The target is a bacterial carboxymuconolactone decarboxylase-like domain-containing protein.

Target sequence: MSENYDFKNLEPDGMTFMLTHRKEVMVSYMKMVGSLGEHLDEKTKQLIMLALQMTSPSPQAIKVIVPKALRAGATRDEILDAMILTVPSVGISTVLRILPDVLTALAEFAGDGG

Starting nanobody, numbered sequentially along the chain: EVQLVESGGGLVQAGGFLRLSCELRGSIFSTDLIAWFRQAPGKEREFVAGMVKFTLYAEFVKGRFTISRDNAKSTVYLQMSSLKPEDTAIYFCARQEFPIGYNDPSSYDYWGRGTQVTVSS

Predicted starting complex, target first:
């Protein structure tokens, strides 16, 4: 099925484009994600995902993942250790560069919770 | 800031139907996933249905429930039909801003207080 759309009037937002014009891809992706980790508890899944983020870290991804891990029951030290555990693989420079974003996300969650 | 207010719960006989409403207040975007979860006594919250620009349903729904949205009223609905005693639970409305993990409660940052649905045999 071809979709007709006017490129002059498309929003430049990637999420909006995918949810609107590639719905089948997004539905399939979300179902696949929802099926992952059947034999792991949610805390474990989120700590693994945080560790994997260290291979290509972004501040925006950290802002999503850290609160999710905390809500799943991870402690602050567990989150820090999951990140630091990756040092032999990704290098200490990588960890040091993203660590401020992790610390900021941890502080913002605590401030919200009191 | 976001607030979700559920209504429409109640007591209904098996085979009956009910429509739950979730009023959306605050900064909610069209890319946000709005979902219904339910929690029976002694059980964990489980995903029922979700909506962004398309719909997602838990397998146990099997066409019995329909999620919809009325943007003019800023309200998301869960139309439930062919209700079974097993559907008895508190039903919660929830929102996540970045809709990747739709069926995991920890992905949702805002929750309503819930509305009780009781299905008698």
């Amino acid at each position: 099925m071809s979709e007709n759309y006017d490129f002059k009037n498309l929003e430049p937002d990637g999420m909006t484009f995918m949810l609107t014009h590639r719905k089948e891809v997004m539905v399939s992706y979300m179902k696949m994600v929802g099926s992952l980790g059947e034999h792991l508890d949610e805390k474990t899944k989120q700590l693994i995902m945080l560790a994997l983020q260290m291979t290509s870290p972004s501040p925006q991804a950290i802002k999503v993942i850290v609160p999710k891990a905390l809500r799943a029951g991870a402690t602050r030290d567990e989150i820090l250790d999951a990140m630091i555990l990756t040092v032999p693989s990704v290098g200490i420079s990588t960890v040091l560069r993203i660590l401020p974003d992790v610390l900021t996300a941890l502080a913002e969650f605590a401030g919200d919770g009191g | 800031e976001v607030q979700l207010v559920e209504s429409g719960g109640g007591l209904v006989q098996a085979g009956g139907f009910l429509r739950l409403s979730c009023e959306l207040r605050g900064s909610i975007f069209s890319t946000d996933l709005i979902a219904w979860f339910r929690q029976a006594p002694g059980k964990e919250r489980e995903f029922v249905a979700g909506m962004v620009k398309f719909t997602l349903y838990a397998e146990f729904v099997k066409g019995r429930f329909t999620i919809s949205r009325d943007n003019a009223k800023s309200t998301v609905y869960l139309q439930m039909s062919s209700l079974k005693p097993e559907d008895t639970a508190i039903y919660f409305c929830a929102r996540q801003e970045f809709p990747i993990g739709y069926n995991d409660p920890s992905s949702y940052d805002y929750w309503g207080r819930g509305t009780q649905v009781t299905v008698s045999s």

All structures here are computed rather than measured, so every effect on binding is a prediction.

## Trial 1: Position 53

The edit K53→G in CDR2 leaves the ranking about level, and the starting sequence remains the working design. The lysine lies against target L19 and T20, whereas glycine only grazes target K23. This packing by the lysine side chain appears to contribute little.

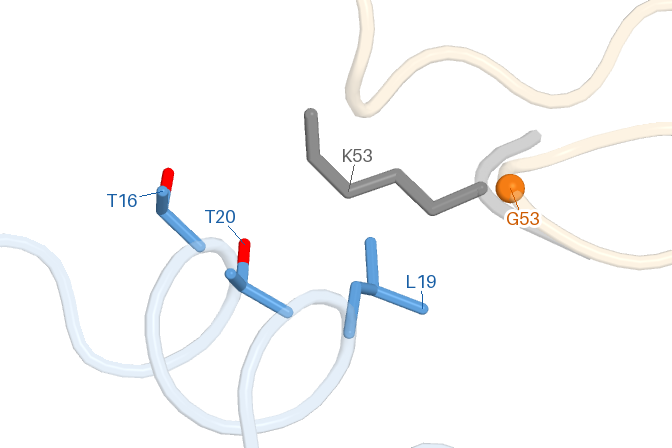
K53→G beside target T16, L19 and T20, with the old side chain gray, the new one orange and target residues blue. The close-ups each come from a single predicted structure, whose polar contacts are dashed; the text counts only contacts that most of the models share.

## Trial 2: Position 106

In CDR3, S106→V is predicted to strengthen binding greatly and enters the working design. Valine keeps the serine's backbone hydrogen bond to target R71 and its packing against target R71 and A72, and also reaches target E42. Elsewhere, binder Y102 gains contact with target G34, while binder D104 loses its salt bridge to target K68. A small, branched, nonpolar side chain probably suits the alanine and the aliphatic stems of the charged residues here.

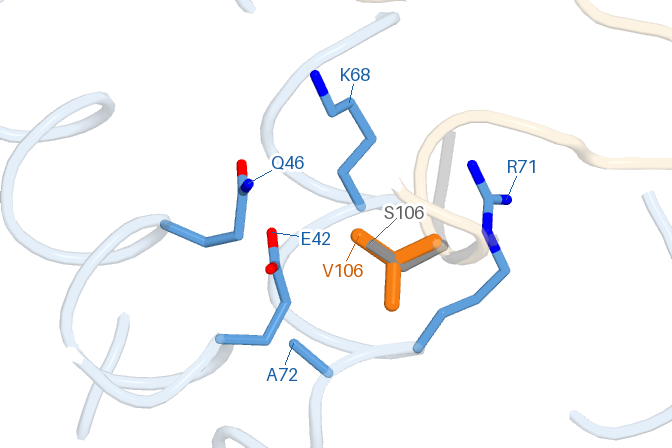
S106→V with target E42, Q46, K68, R71 and A72.

## Trial 3: Positions 103 and 109

N103→R + D109→Q, both in CDR3, ranks worse and is discarded. The asparagine rests on target G34 and hydrogen-bonds to its backbone, but arginine merely brushes target G34 and S35. Binder Y102 also loses target G34, although binder V106 gains target K68. Since position 109 is peripheral with either residue, the lost hydrogen bond is the likelier cause.

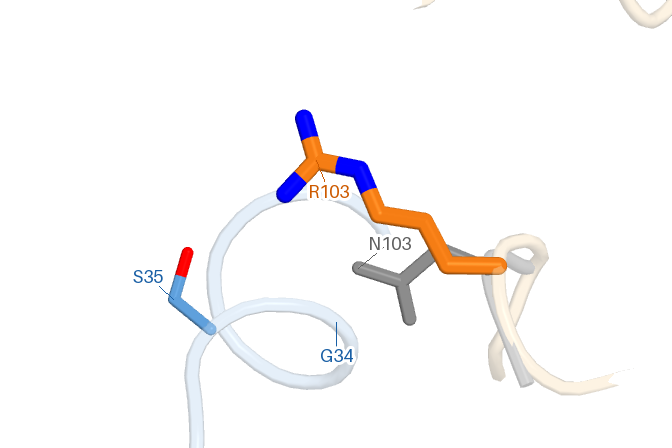
N103→R with target G34 and S35.

## Trial 4: Positions 29 and 98

F29→S + F98→Y outperforms the working design in silico, and both edits are kept. Position 29, in CDR1, has no stable target contact before or after. In CDR3, the phenylalanine contacts target V64, while the tyrosine contacts target M15. This exchange of one hydrophobic partner for another does not clearly explain the gain, and neither edit can be credited alone.

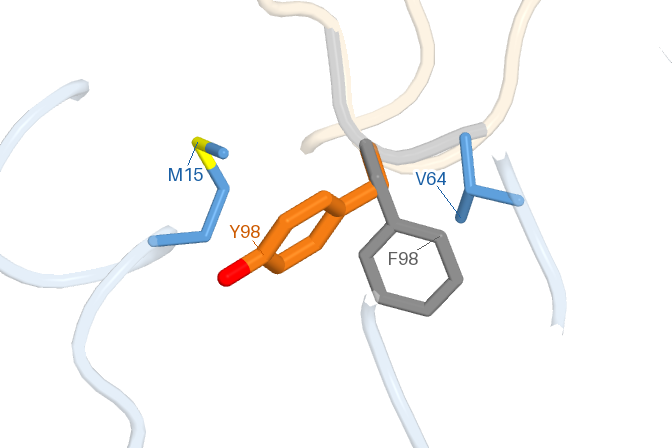
F98→Y with target M15 and V64.

## Trial 5: Positions 101 and 104

The CDR3 pair G101→W + D104→W is far inferior by the score and is dropped. Beforehand, the glycine lightly touches target M30 and V33, and the aspartate sits near the like-charged target E42. The variant yields no reliable pose. Two bulky rings may be more than the loop can accommodate against the target.

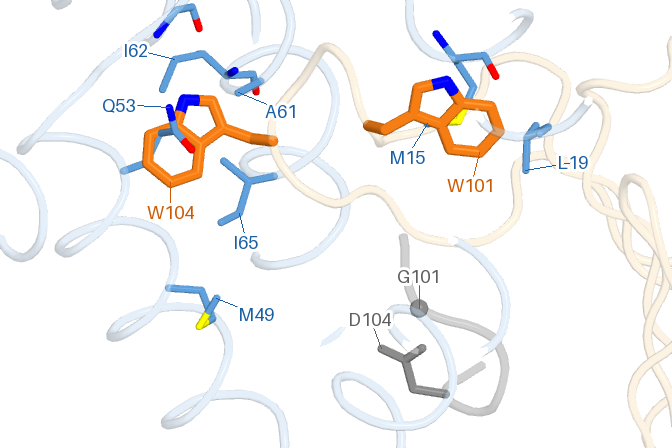
G101→W + D104→W laid onto the earlier pose, with target residues including M15, L19, M49, Q53 and I65.

## Trial 6: Positions 102 and 103

Y102→F + N103→Y is expected to hurt considerably, so the working design stands. Phenylalanine retains the old tyrosine's contacts with target M30 and K31, but not G34. The new tyrosine at 103 lies on target K31 and G34 without the asparagine's hydrogen bond. Binder I100 also loses target V33, and binder K53 loses a backbone hydrogen bond to target K23. Aromatic packing may be a poor substitute for the polar contact at 103, though the missing hydroxyl at 102 could also matter.

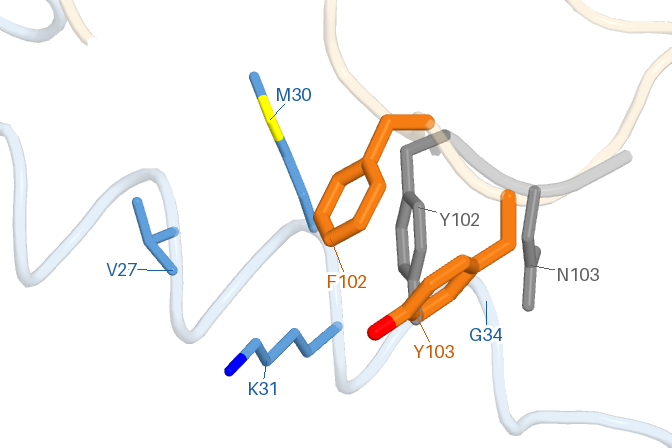
Y102→F + N103→Y with target V27, M30, K31 and G34.

## Trial 7: Positions 104 and 108

With D104→H + Y108→E in CDR3, the design ranks much worse and is set aside. Histidine removes the negative charge near target E42, while glutamate replaces a tyrosine that only skims target R71. No dependable pose emerges, so contacts cannot explain the result. The histidine may fit poorly, or the tyrosine may be needed to support the loop.

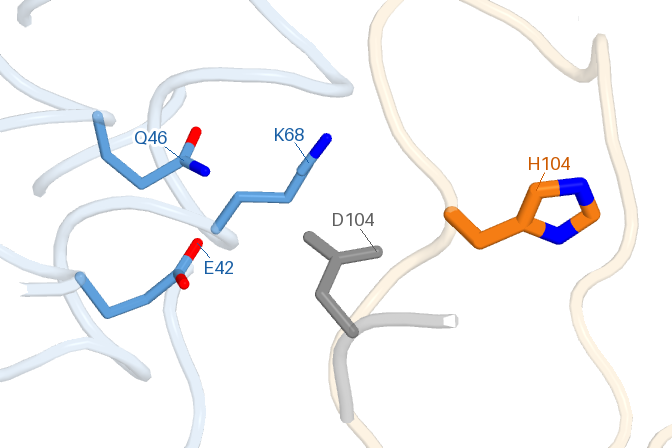
D104→H laid onto the earlier pose, with target E42, Q46 and K68.

## Trial 8: Positions 103 and 106

N103→D + V106→S is predicted to weaken binding sharply and is not retained. Aspartate, ordinarily unable to donate a side-chain hydrogen bond, loses the asparagine's bond to target G34. Serine contacts and hydrogen-bonds to target E42 but gives up the valine's hold on target R71 and A72. The binder K53 bond to target K23 also disappears.

New contacts, including a salt bridge from binder E97 to target K63, evidently do not compensate. The result agrees with the preference for valine in trial 2, although both edits may contribute.

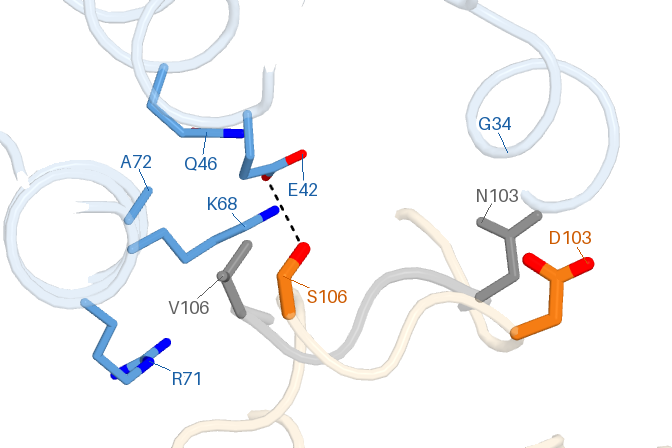
N103→D + V106→S with target G34, E42, K68, R71 and A72.

## Trial 9: Positions 52 and 102

V52→L + Y102→L underperforms badly in silico and is rejected. In CDR2, leucine 52 keeps the valine's contact with target L19 and adds M30. Leucine 102, however, only grazes target M30, where tyrosine covers M30, K31 and G34. Binder L56 gains target V27, but binder F54, I100 and K53 lose target M26, V33 and the K23 bond, respectively. A flat ring may cover this helical surface better than leucine, or the larger residue at 52 may disturb its neighbors.

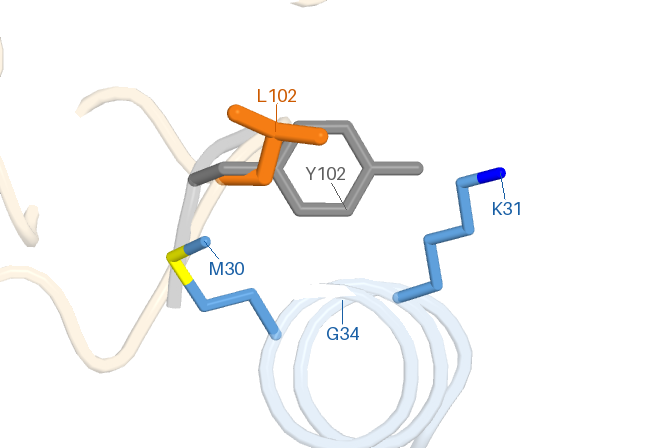
Y102→L with target M30, K31 and G34.

## Trial 10: Positions 96 and 104

The CDR3 pair Q96→T + D104→S is superior by the score and becomes part of the working design. Position 96 has no lasting target contact with either residue. At 104, serine replaces a like-charge approach to target E42 with a hydrogen bond. Binder P99 gains target L19 and binder I100 gains target M15, while binder Y98 leaves M15 and binder S107 loses its hydrogen bond to target K68. Relief of repulsion by a small hydrogen-bond donor is a plausible explanation, but the serine is not tested alone.

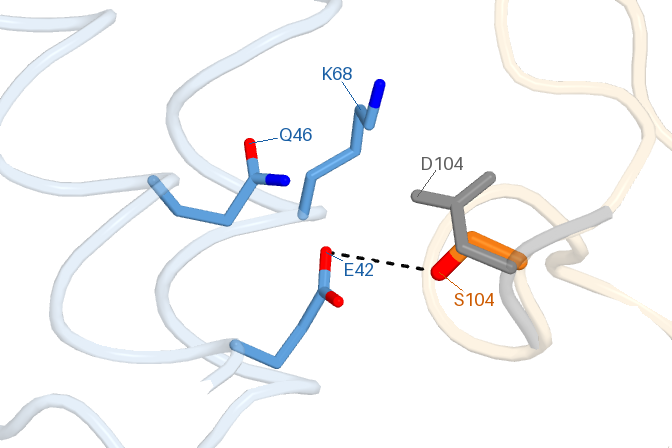
D104→S with target E42, Q46 and K68.

## Trial 11: Position 99

P99→F in CDR3 ranks far worse, and proline stays. The proline rests on target L19, whereas phenylalanine meets target M15 and M30 in a shifted pose. Binder I100 loses target M15, binder N103 loses its packing on target G34, and binder S104 loses its bond to target E42. The compact, rigid proline probably helps hold the loop where these contacts can form together.

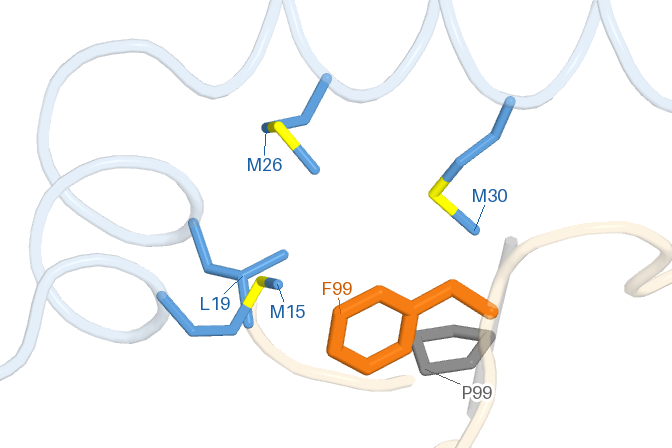
P99→F with target M15, L19, M26 and M30.

## Trial 12: Positions 104 and 108

S104→T + Y108→L is expected to hurt substantially and is not adopted. The serine hydrogen-bonds to target E42 and the tyrosine is marginal to target R71, but the variant cannot be placed with confidence. Threonine keeps a hydroxyl, so its extra methyl group may be at fault. Alternatively, because trial 7 also removes Y108, that ring may have a structural role.

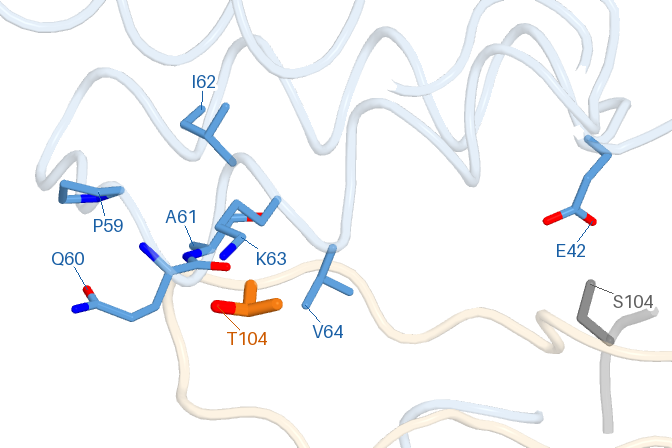
S104→T laid onto the earlier pose, with target E42 and P59 through V64.

## Trial 13: Position 97

E97→P in CDR3 makes no appreciable difference to the score, and the working design keeps glutamate. Neither residue holds a steady target contact. The position seems to tolerate both loss of charge and a more constrained backbone.

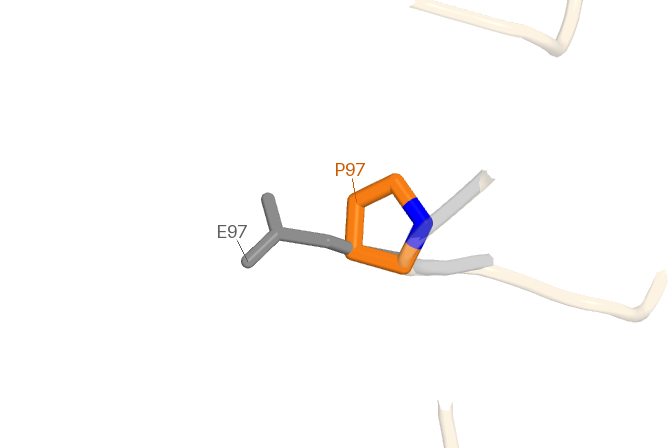
E97→P, with no target residue near enough to draw.

## Trial 14: Positions 54 and 109

F54→D + D109→Q is predicted to weaken binding severely and is discarded. The CDR2 phenylalanine spans target L19, K23, M26, V27 and M30, none of which the aspartate holds. The pose shifts: binder K53 and P99 leave target L19, the K53 bond to target K23 breaks, and binder F60 meets target K31. Position 109 still only brushes target R71. Replacing a ring with a short, charged group on a largely hydrophobic patch is the probable cause.

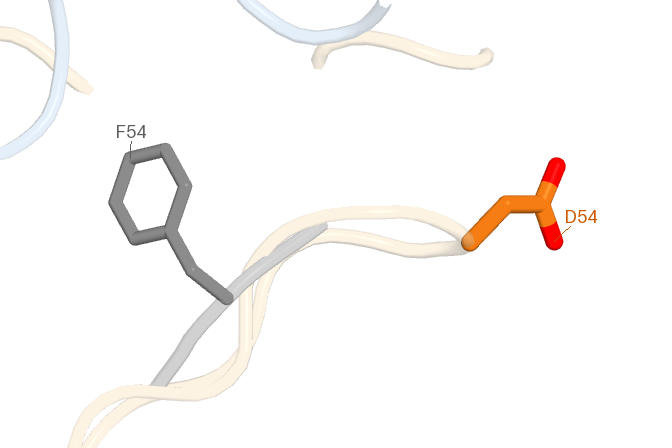
F54→D with the old binder laid onto the new pose and no target residue near enough to draw.

## Trial 15: Positions 56 and 109

L56→A + D109→S proves far inferior by the score, leaving the working design unchanged. The CDR2 leucine sits at the edge of target V27, M30 and K31, and the aspartate at the edge of target R71. The variant has no trustworthy pose. Such light contacts do not explain so large a loss, which may instead reflect altered loop shape.

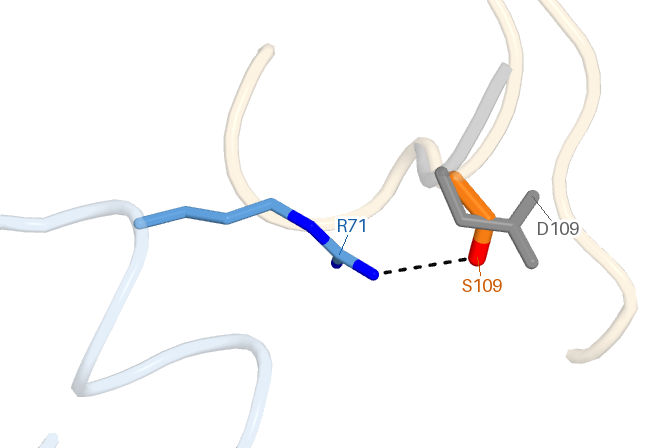
D109→S with target R71.

## Trial 16: Positions 56 and 107

L56→Q + S107→P also ranks much worse and is dropped. The leucine borders target V27, M30 and K31, and the CDR3 serine grazes target K68 and R71. The new pose is too uncertain to interpret. Together with trial 15, this suggests some value in leucine's hydrophobic bulk, although proline could independently distort CDR3.

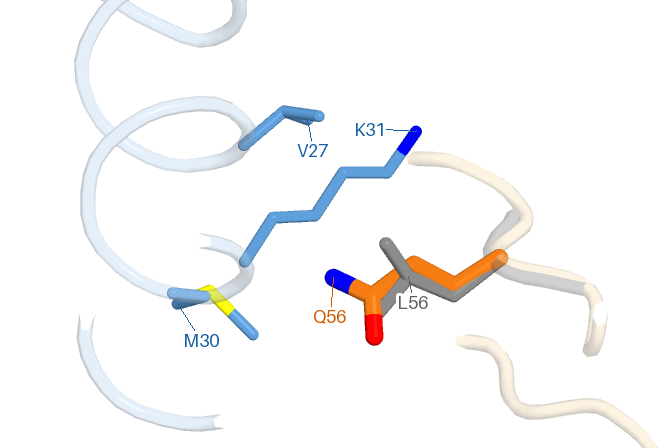
L56→Q laid onto the earlier pose, with target V27, M30 and K31.

## Trial 17: Position 54

F54→Y underperforms by a wide margin in silico, so phenylalanine is retained. Tyrosine keeps target L19, K23 and V27 but loses M26 and M30, and the neighboring binder K53 loses its bond to target K23. Because only a hydroxyl is added, the methionine-lined site appears to need a wholly nonpolar ring, consistent with the aspartate result.

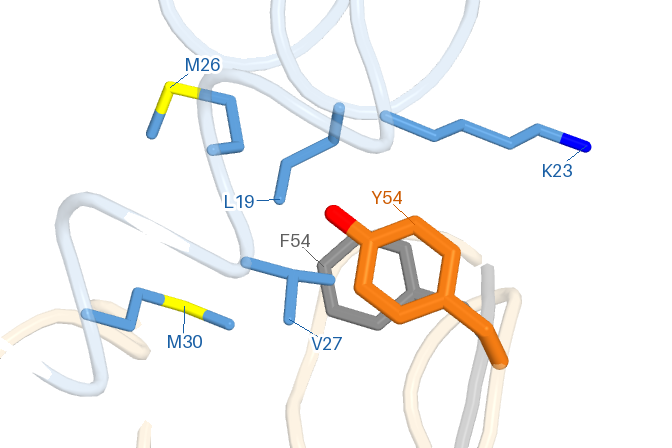
F54→Y with target L19, K23, M26, V27 and M30.

## Trial 18: Position 101

G101→K is expected to hurt greatly and is not kept. The glycine lies just within reach of target K68. Lysine gains packing on target V33 but brings its positive charge near K68, and binder P99 loses target L19. Repulsion may contribute, while crowding or lost glycine flexibility would also fit the tryptophan variant in trial 5.

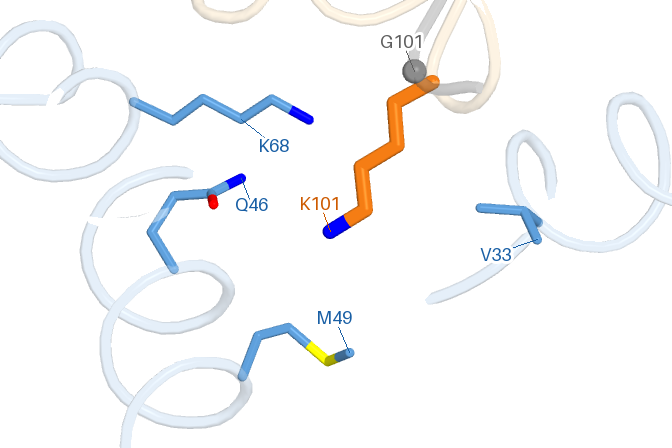
G101→K with target V33, Q46, M49 and K68.

## The resulting design

The best design overall is the one from trial 10, carrying F29→S + Q96→T + F98→Y + D104→S + S106→V. It ranks far better than the start, and its predicted interface is moderately confident.

Final sequence: EVQLVESGGGLVQAGGFLRLSCELRGSISSTDLIAWFRQAPGKEREFVAGMVKFTLYAEFVKGRFTISRDNAKSTVYLQMSSLKPEDTAIYFCARTEYPIGYNSPVSYDYWGRGTQVTVSS

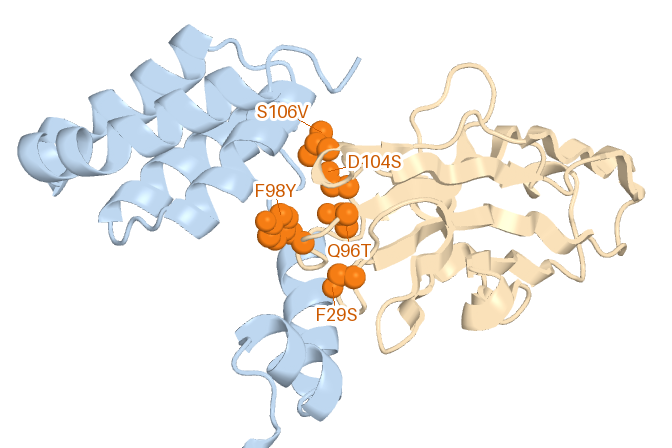
The final complex, with the target pale blue, the binder pale orange and side chains that differ from the start as orange spheres.

## What the target favors

The predictions favor close nonpolar packing on the target's helices. Binder F54 covers target L19, K23, M26, V27 and M30, and is best left as phenylalanine. Around it, binder T31, P99, I100 and Y102 together cover target M15, T16, L19, Y29, M30 and V33, while binder Y98 rests on target V64. Single edits support the compact proline at 99 and glycine at 101.

Beside the target's charged patch, the clearest gain comes from a small hydrophobic residue, binder V106, against target E42, K68, R71 and A72. Paired edits, less conclusively, favor small neutral hydrogen-bonding residues: binder N103 for the backbone of target G34, and binder S104 for target E42.

The models disfavor polar groups at binder position 54, bulk at 99, 101 or 104, and like charges facing target E42 or K68. Binder L56, Y108 and D109 warrant caution despite their faint contacts, since every paired edit involving them ranks worse. Binder positions 53 and 97 appear more forgiving, at least toward the substitutions tried.